# Designing a minibinder for a Microbacterium Roadblock/LAMTOR2 domain-containing protein

Target sequence: MSTALHQDADVIALATDVLGAFAAHSTSLTYASVLTDDGFEVASQHGAVAQNGGRFASIASSLQALGEAAVRELRLGGASSVLVFSDAGHIVQVRVEGSTLVLAALFGSGETLGHALALARRAASDLGRSLPRTG

Starting binder sequence: SPEEAYARYALREGDEKIAKYDAAGLTDNALYKILKILVVAARTTKDPRSKRTLLGVILRNAEQLDKELAAR

This is the structural model for those sequences.
């Protein structure tokens, strides 16, 4: 039996470190979270805009689950990012490969979507490499 | 089976929260709208992994909606 990832102190510490580094490389990050794919927050990084962490986790996990179900149904592969473009900014979400974790972030409109996605993919990859192998 | 029991439980929880929000007139809530979509998706999805993830998200959304209602 394994400890739930959002309650695992080592995973929380790794996610916190990754989010800190992620935020340092962004010019417009307003919020970021590492969450389980069923909606439990592991760690978060706040920007200038306050967010309700529970509400954000519910929204982000819902978008990820729907997007991944859609790509499987349409036979578009297994790896999934969810991108939402809006007037005031972007939602960028990336699954941490080989895990049940998702990195989800809010950027302002000043960050290009390509750069935001590249940063998010780098952070998700860094976290994925740091996670202990599950057995 | 445990998987069928879990699915029935999660879908019942989702349906009950939808009904509670309908009765309260809170149908503009974004999580309520998302939950309705999730329930339909979980019922129609054939892939077992996708279905399991959707069911977990339904339960998490239902819990969050309860917290928000209690805080009113």
């Amino acid at each position: 039996m394994s400890t739930a990832l959002h309650q695992d102190a080592d995973v929380i510490a790794l996610a916190t470190d990754v989010l800190g580094a992620f935020a340092a490389h962004s010019t417009s990050l307003t919020y970021a979270s590492v969450l389980t794919d069923d909606g439990f927050e592991v760690a978060s990084q706040h920007g200038a805009v306050a967010q309700n962490g529970g509400r954000f986790a519910s929204i982000a996990s819902s978008l990820q689950a729907l997007g991944e179900a859609a790509v499987r149904e349409l036979r578009l592969g297994g790896a999934s990012s969810v991108l939402v473009f809006s007037d005031a900014g972007h939602i960028v979400q990336v699954r941490v490969e080989g895990s049940t974790l998702v990195l989800a972030a809010l950027f302002g409109s000043g960050e290009t979507l390509g750069h935001a996605l590249a940063l998010a993919r780098r952070a998700a990859s860094d976290l994925g490499r740091s996670l202990p192998r599950t057995g | 089976s445990p998987e069928e029991a879990y699915a029935r439980y999660a879908l019942r929880e989702g349906d009950e929260k939808i009904a509670k929000y309908d009765a309260a007139g809170l149908t503009d809530n974004a999580l309520y709208k998302i939950l309705k979509i999730l329930v339909v998706a979980a019922r129609t999805t054939k892939d077992p992994r996708s279905k399991r993830t959707l069911l977990g998200v339904i339960l998490r959304n239902a819990e969050q909606l309860d917290k928000e209602l209690a805080a009113r």

All structures and binding changes here are computer predictions, and none has been measured.

## A30I + L38M + N61S

What happens when helix 2 of the starting binder gains longer side chains and helix 3 gets a shorter one?

Result: Predicted affinity is lower, and the starting design remains the reference. In that reference, binder Leu38 packs against target Ser62 and Leu66, binder Asn61 hydrogen-bonds to Ser62, and binder Ala30 grazes target Arg55. Serine may be too short to keep the hydrogen bond, but the mutant has no reliable pose to check.

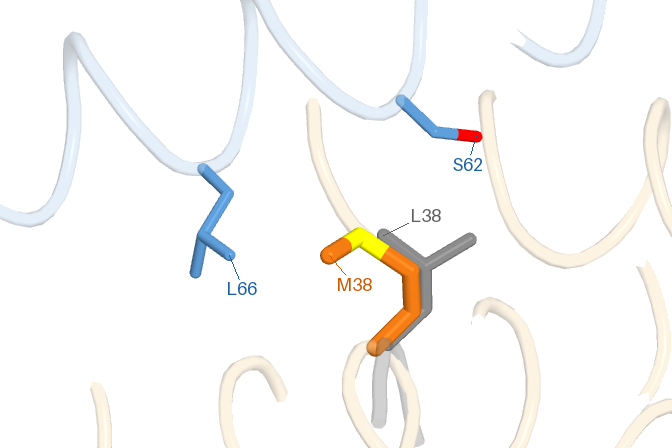
L38M beside target Ser62 and Leu66, with the old side chain gray, the new one orange and target residues blue. Each close-up shows one of several predicted models, with close polar atoms joined by dashes; the discussion ignores those that don't recur across predictions.

## I34M + L54F + G56E + V57A

How does the binder respond to methionine in helix 2 and a ring, an acid and an alanine in helix 3?

Result: This design is expected to be a much weaker binder. Binder Val57 normally rests on target Asp38, Ser61 and Ser62, and Leu54 on target Ala65. Alanine could leave a gap, while a glutamate replacing Gly56 could repel nearby target Asp38. The new arrangement is uncertain, so neither idea is confirmed.

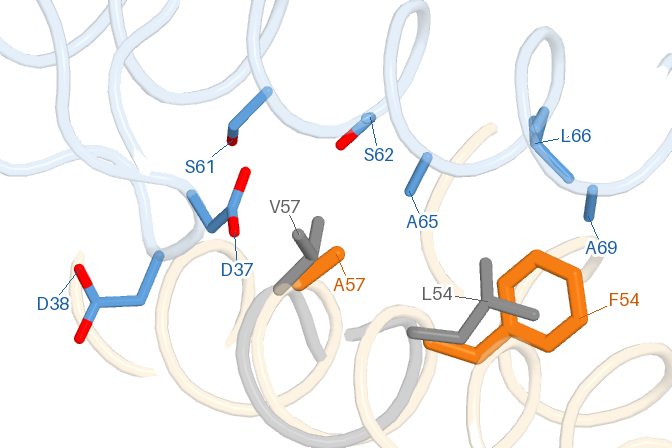
L54F and V57A with target Asp38, Ser61, Ser62, Ala65, Leu66 and Ala69.

## N61F + Q64K + E68Q

What if helix 3 gains a ring and becomes more positive?

Result: Predicted affinity falls sharply, with no dependable pose. Binder Glu68 forms a salt bridge with target Arg55 in the reference, and Gln64 lies against target Gly54, Arg55 and Ser58. Removing the acid and adding lysine plausibly turns attraction into repulsion. Phenylalanine also cannot make Asn61's side-chain hydrogen bond.

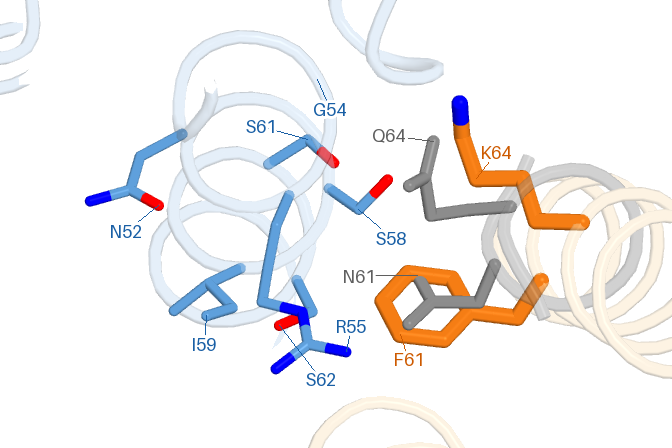
Q64K and N61F near target Gly54, Arg55, Ser58 and Ser62.

## N29Q + V57F + E63D + Q64E

What comes of three modest polar swaps combined with a valine-to-phenylalanine mutation?

Result: The set is expected to hurt greatly, and the binder cannot be placed with confidence. Binder Asn29 only brushes target Arg55, and Glu63 has no steady partner. An acid at position 64 might suit Arg55, so suspicion falls more on the large ring, which may not fit where Val57 meets target Ser61 and Ser62.

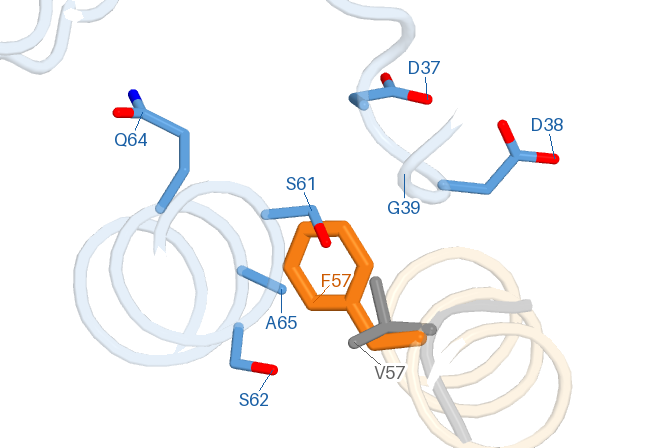
V57F overlaid on the reference pose, among target Asp38, Ser61, Ser62 and Ala65.

## A30E + L31I + L54I + R60Q

How does the binder fare when two leucines become isoleucines, an acid arrives and an arginine leaves?

Result: A weaker binder is expected. In the reference, binder Arg60 lies along the target's Asp38–Gly39–Phe40 loop and hydrogen-bonds to the Gly39 backbone. Glutamine is shorter and uncharged, so it may serve this acidic loop less well. Isoleucine branches closer to the backbone than leucine, which could also disturb packing, though no trustworthy pose shows this.

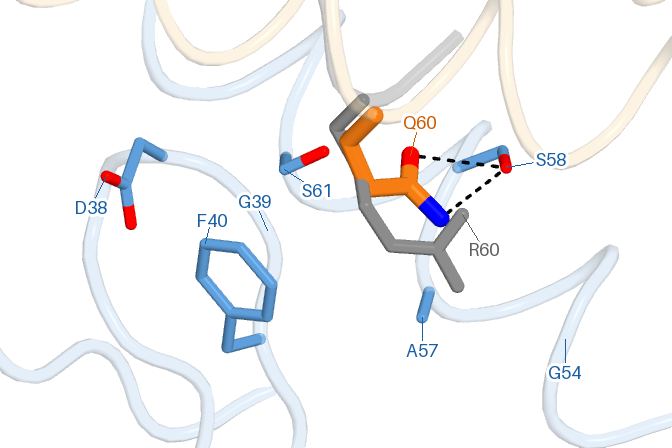
R60Q beside target Asp38, Gly39 and Phe40.

## D47L + Q64F + E68D

What follows from making two polar positions hydrophobic and shortening an acid?

Result: Predicted affinity is far lower, and the binding geometry is unresolved. Binder Asp47, in a loop, makes only glancing contact with target Arg72. The other mutations both alter partners of target Arg55: phenylalanine lacks Gln64's polar tip, and aspartate keeps Glu68's charge but may lack the reach for its salt bridge.

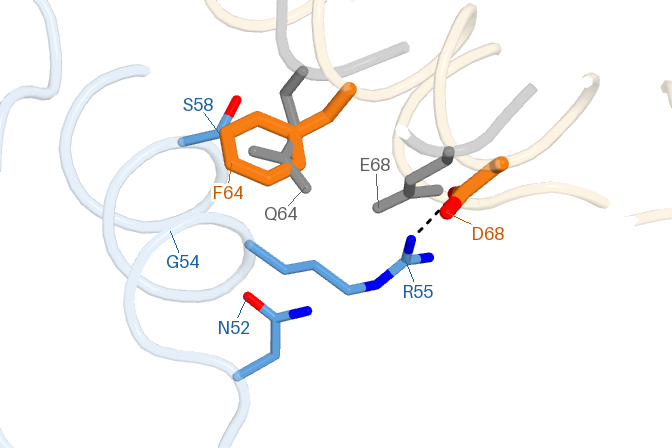
Q64F and E68D near target Asn52, Gly54, Arg55 and Ser58.

## A5E + E13K + N61R

What is the effect of two charge changes in helix 1 and an added arginine in helix 3?

Result: These mutations are expected to hurt badly, leaving no convincing pose. Binder Ala5 and Glu13 have no lasting target contact, which points toward position 61. A long, charged arginine may be hard to accommodate where Asn61 meets target Ser62, although the helix 1 mutations could act indirectly.

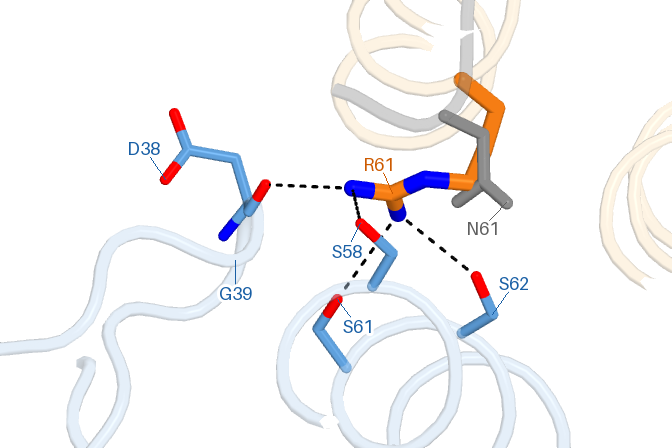
N61R with target Asp38, Ser58, Ser61 and Ser62.

## L31E + S50L + E68D

What if a leucine turns acidic, a serine turns hydrophobic and Glu68 shortens?

Result: The design is expected to bind much more weakly. Binder Leu31 packs on target Arg55, Ser58 and Ile59, where burying a charge could be costly. Binder Ser50 touches target Ala69 and hydrogen-bonds to Arg72, a bond that leucine's side chain cannot make. Asp68 may again fall short, but the mutant's contacts remain unknown.

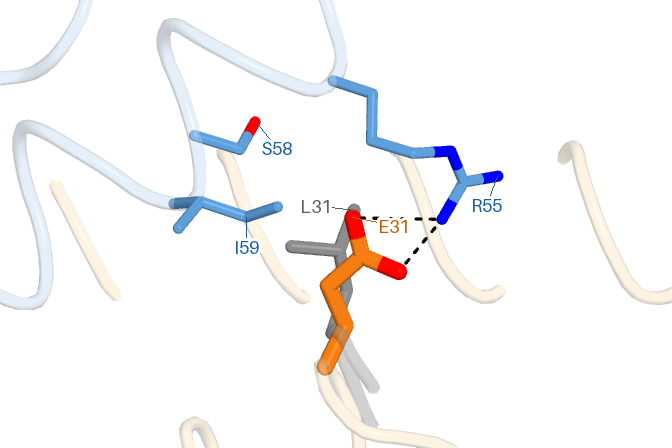
L31E beside target Arg55, Ser58 and Ile59.

## A41T + V57H + R60Q

How do threonine in helix 2 and histidine and glutamine in helix 3 change the prediction?

Result: Predicted affinity drops steeply, and no clear pose emerges. Binder Ala41 is only at the fringe of target Leu66, but Val57 and Arg60 both pack on target Asp38. Putting a polar ring in valine's place while removing arginine's charge may loosen the hold on that loop.

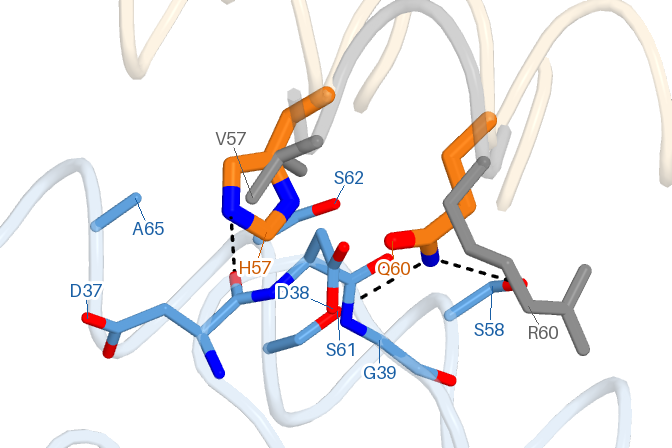
V57H and R60Q near target Asp38, Gly39, Ser61 and Ser62.

## L38Y + R60A + Q64K + E68V

What happens with a tyrosine in helix 2 and three altered charges along helix 3?

Result: A far weaker binder is expected, with its placement in doubt. Alanine gives up Arg60's reach to the target loop, and valine cannot replace Glu68's salt bridge. Lys64 would bring positive charge toward target Arg55, while Tyr38 could crowd target Ser62 and Leu66. Any of these might contribute.

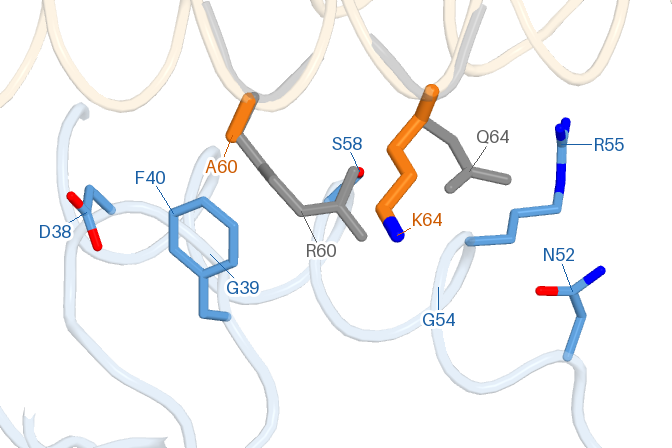
Q64K and R60A overlaid on the reference pose, near target Asp38, Phe40, Arg55 and Ser58.

## G56V + N61Y + E68K

How does helix 3 respond to two larger side chains and a charge reversal?

Result: The combination is expected to hurt severely. Binder Lys68 would present a like charge to target Arg55, and tyrosine is much bulkier than the asparagine that bonds to target Ser62. Valine also adds volume where binder Gly56 skims target Asp38. Lacking a settled pose, these explanations stay tentative.

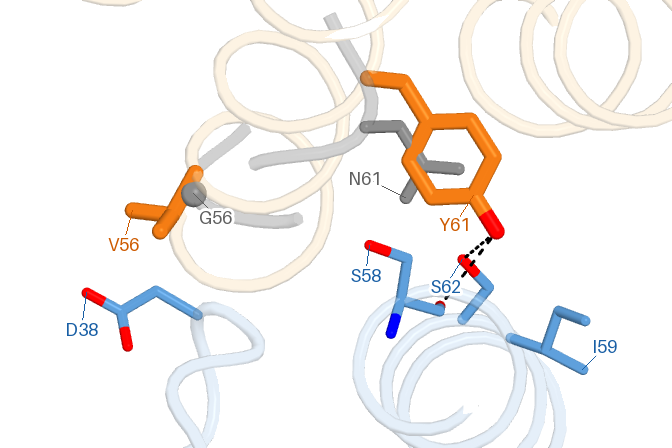
N61Y and G56V with target Asp38, Ser58, Ile59 and Ser62.

## L31I + L38F + L54F + Q64D

What comes of reshaping three leucines and swapping a glutamine for aspartate?

Result: Predicted affinity is much lower, with no credible pose. The binder's leucines cover a target helix from Arg55 to Leu66, and changing them together may spoil the fit. Asp64 may also be too short to reproduce Gln64's packing. The reference is still the starting design.

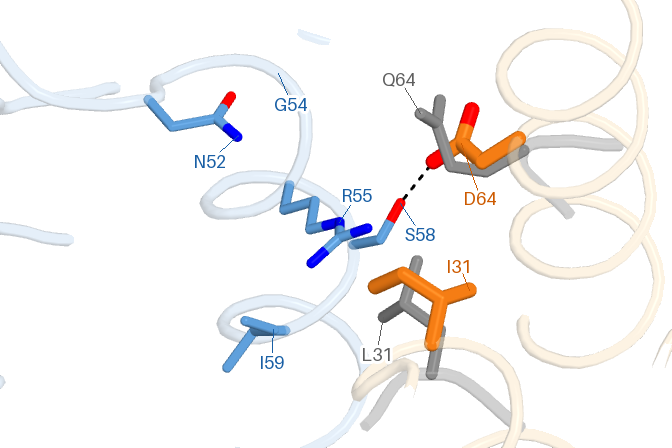
L31I and Q64D near target Gly54, Arg55, Ser58 and Ile59.

## N29D + S50D + L54F

What if two small polar residues become aspartates and a leucine becomes phenylalanine?

Result: This design is expected to be a much stronger binder and becomes the reference. Binder Asp29 turns a faint contact with target Arg55 into a salt bridge. Asp50 replaces serine's hydrogen bond to target Arg72 with a salt bridge and packs on Ala69 and Arg72. Phe54 spreads across target Ala65, Leu66 and Ala69, where leucine covered only Ala65. Elsewhere, binder Asn61 gains a hydrogen bond to target Ser58, and Leu38 loses its packing on target Ser62.

Matching both arginines with acids while covering the hydrophobic patch between them plausibly explains the gain. L54F also appeared in two designs predicted to be much weaker, so it is no guarantee by itself.

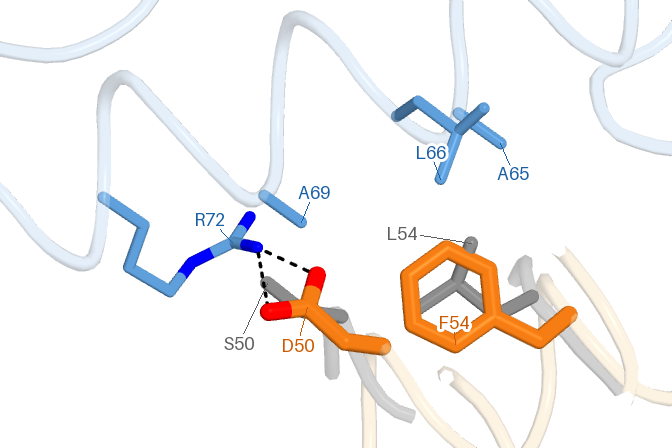
L54F and S50D against target Ala65, Leu66, Ala69 and Arg72.

## G14A + T27E + A30S + D47F

How does this reference respond to three small substitutions and a ring in the loop before helix 3?

Result: Predicted affinity is higher, and all four mutations carry forward into a new reference. Binder Asp47 had come to pack on target Arg72, and Phe47 now covers both Arg72 and Glu73. An aromatic face can lie well against such long side chains. Binder Asn61 also gains packing on target Ser58.

Binder Ala14 and Glu27 make no steady target contact, and Ser30, like alanine, only grazes target Arg55. Phe47 is the most visible explanation, though its effect is not isolated.

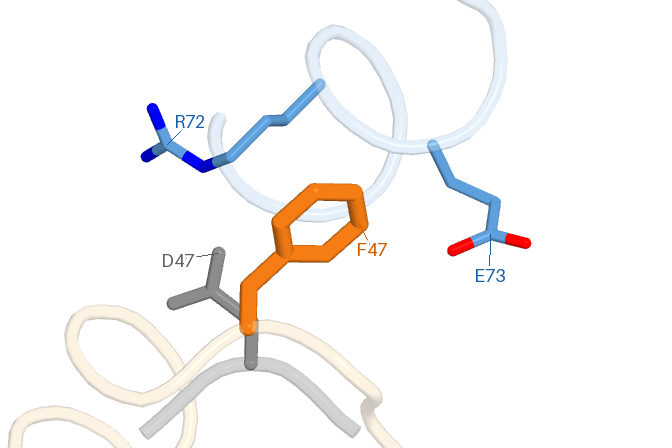
D47F beside target Arg72 and Glu73.

## L31S + D50N + V57L + R60M

What follows from shrinking a leucine, enlarging a valine and neutralizing two charges?

Result: The mutations are expected to hurt greatly, and the pose becomes unreliable. Asparagine cannot keep binder Asp50's salt bridge to target Arg72, and methionine lacks Arg60's charge beside target Asp38. Ser31 offers less surface to target Ser58, while Leu57 may overfill valine's site. The reference stays.

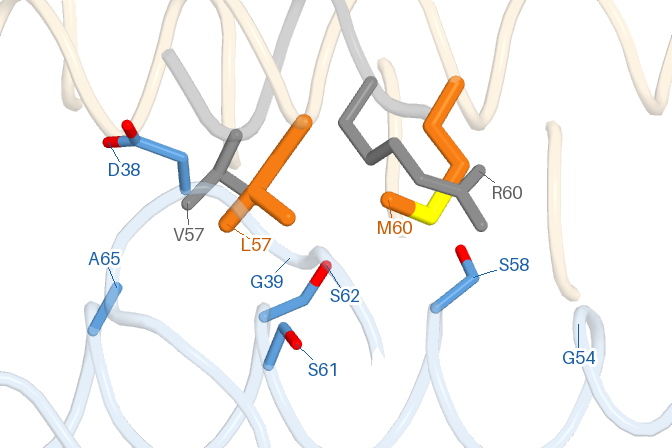
V57L and R60M near target Asp38, Gly39, Ser61 and Ser62.

## L31I + L38F + F47I + F54K

What if both newly added rings are replaced while helix 2 gains a ring and an isoleucine?

Result: A much weaker binder is expected. Binder Ile47 loses steady contact, and Lys54 scarcely reaches target Ala69, giving up Phe54's hydrophobic packing. Binder Asp50, Val57 and Asn61 lose some packing too.

There are gains: binder Ile31 adds target Arg55, Phe38 adds target Ser62 and Ala65, and Arg60 hydrogen-bonds to target Ser58 and the Gly39 backbone. These apparently cannot make up for the losses.

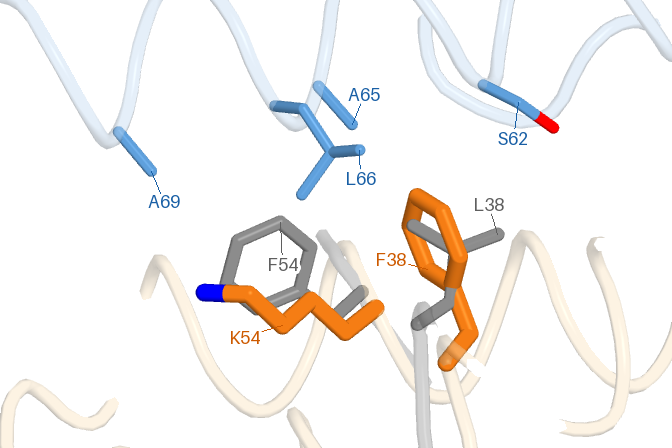
L38F and F54K with target Ser62, Ala65, Leu66 and Ala69.

## L31F + F47Y + D50Y

How does the binder fare with phenylalanine in helix 2 and two tyrosines around the start of helix 3?

Result: Predicted affinity is far lower. Binder Tyr50 still packs on target Ala69 and Arg72 but cannot form the salt bridge, and Tyr47 keeps Arg72 while losing Glu73. Binder Asn61 and Gln64 also shed some packing.

Meanwhile, binder Phe31 extends to target Arg55 and Ile59, Leu38 regains target Ser62, and Arg49 no longer sits close to the like-charged target Arg72. The lost salt bridge may outweigh these apparent benefits.

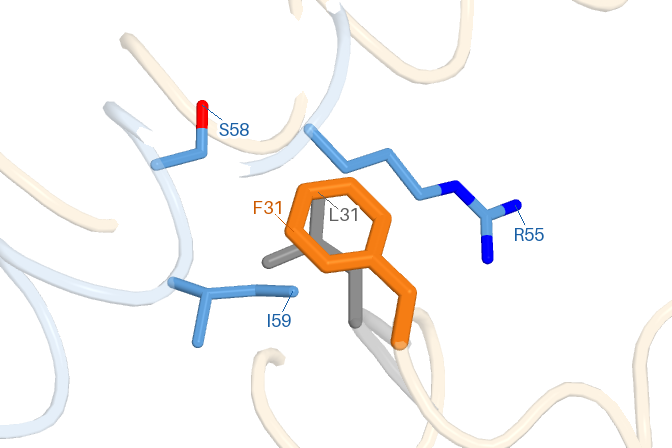
L31F beside target Arg55, Ser58 and Ile59.

## What this target wants from a binder

The best design carries G14A + T27E + N29D + A30S + D47F + S50D + L54F. It has a confidently modelled interface and is expected to bind much more strongly than the start.

Final sequence: SPEEAYARYALREADEKIAKYDAAGLEDDSLYKILKILVVAARTTKFPRDKRTFLGVILRNAEQLDKELAAR

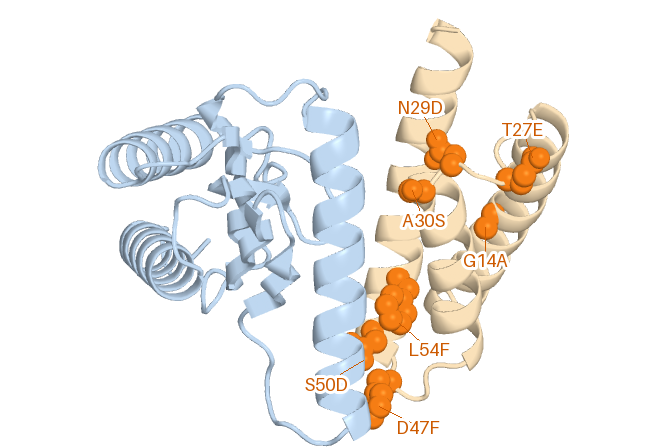
The final complex, with the target pale blue, the binder pale orange and side chains that differ from the start as orange spheres.

Every design combines mutations, so preferences at single positions are inferences. The predictions favor acids facing the target's arginines: binder Asp29 and Glu68 at Arg55, and Asp50 at Arg72. They favor hydrophobic cover between those anchors, with binder Phe54 over target Ala65, Leu66 and Ala69, supported by Ile37 and Leu38 on Leu66. Binder Phe47 extends the interface onto target Arg72 and Glu73.

The predictions also favor keeping the binder's compact Val57 at target Ser61 and Ser62, long positive Arg60 along the Asp38 loop, and Leu31 on Ser58. Neutral polar groups suit the nearby surface, with binder Asn61 bonding to target Ser58 and Ser62, and Gln64 lying against Gly54, Arg55 and Ser58.

The modelled outcomes argue against removing these salt bridges, placing lysine near target Arg55 or on the hydrophobic patch, and resizing binder positions 57 and 61. They also caution against gaining contacts around helix 2 at the expense of those near target Ala69 and Arg72.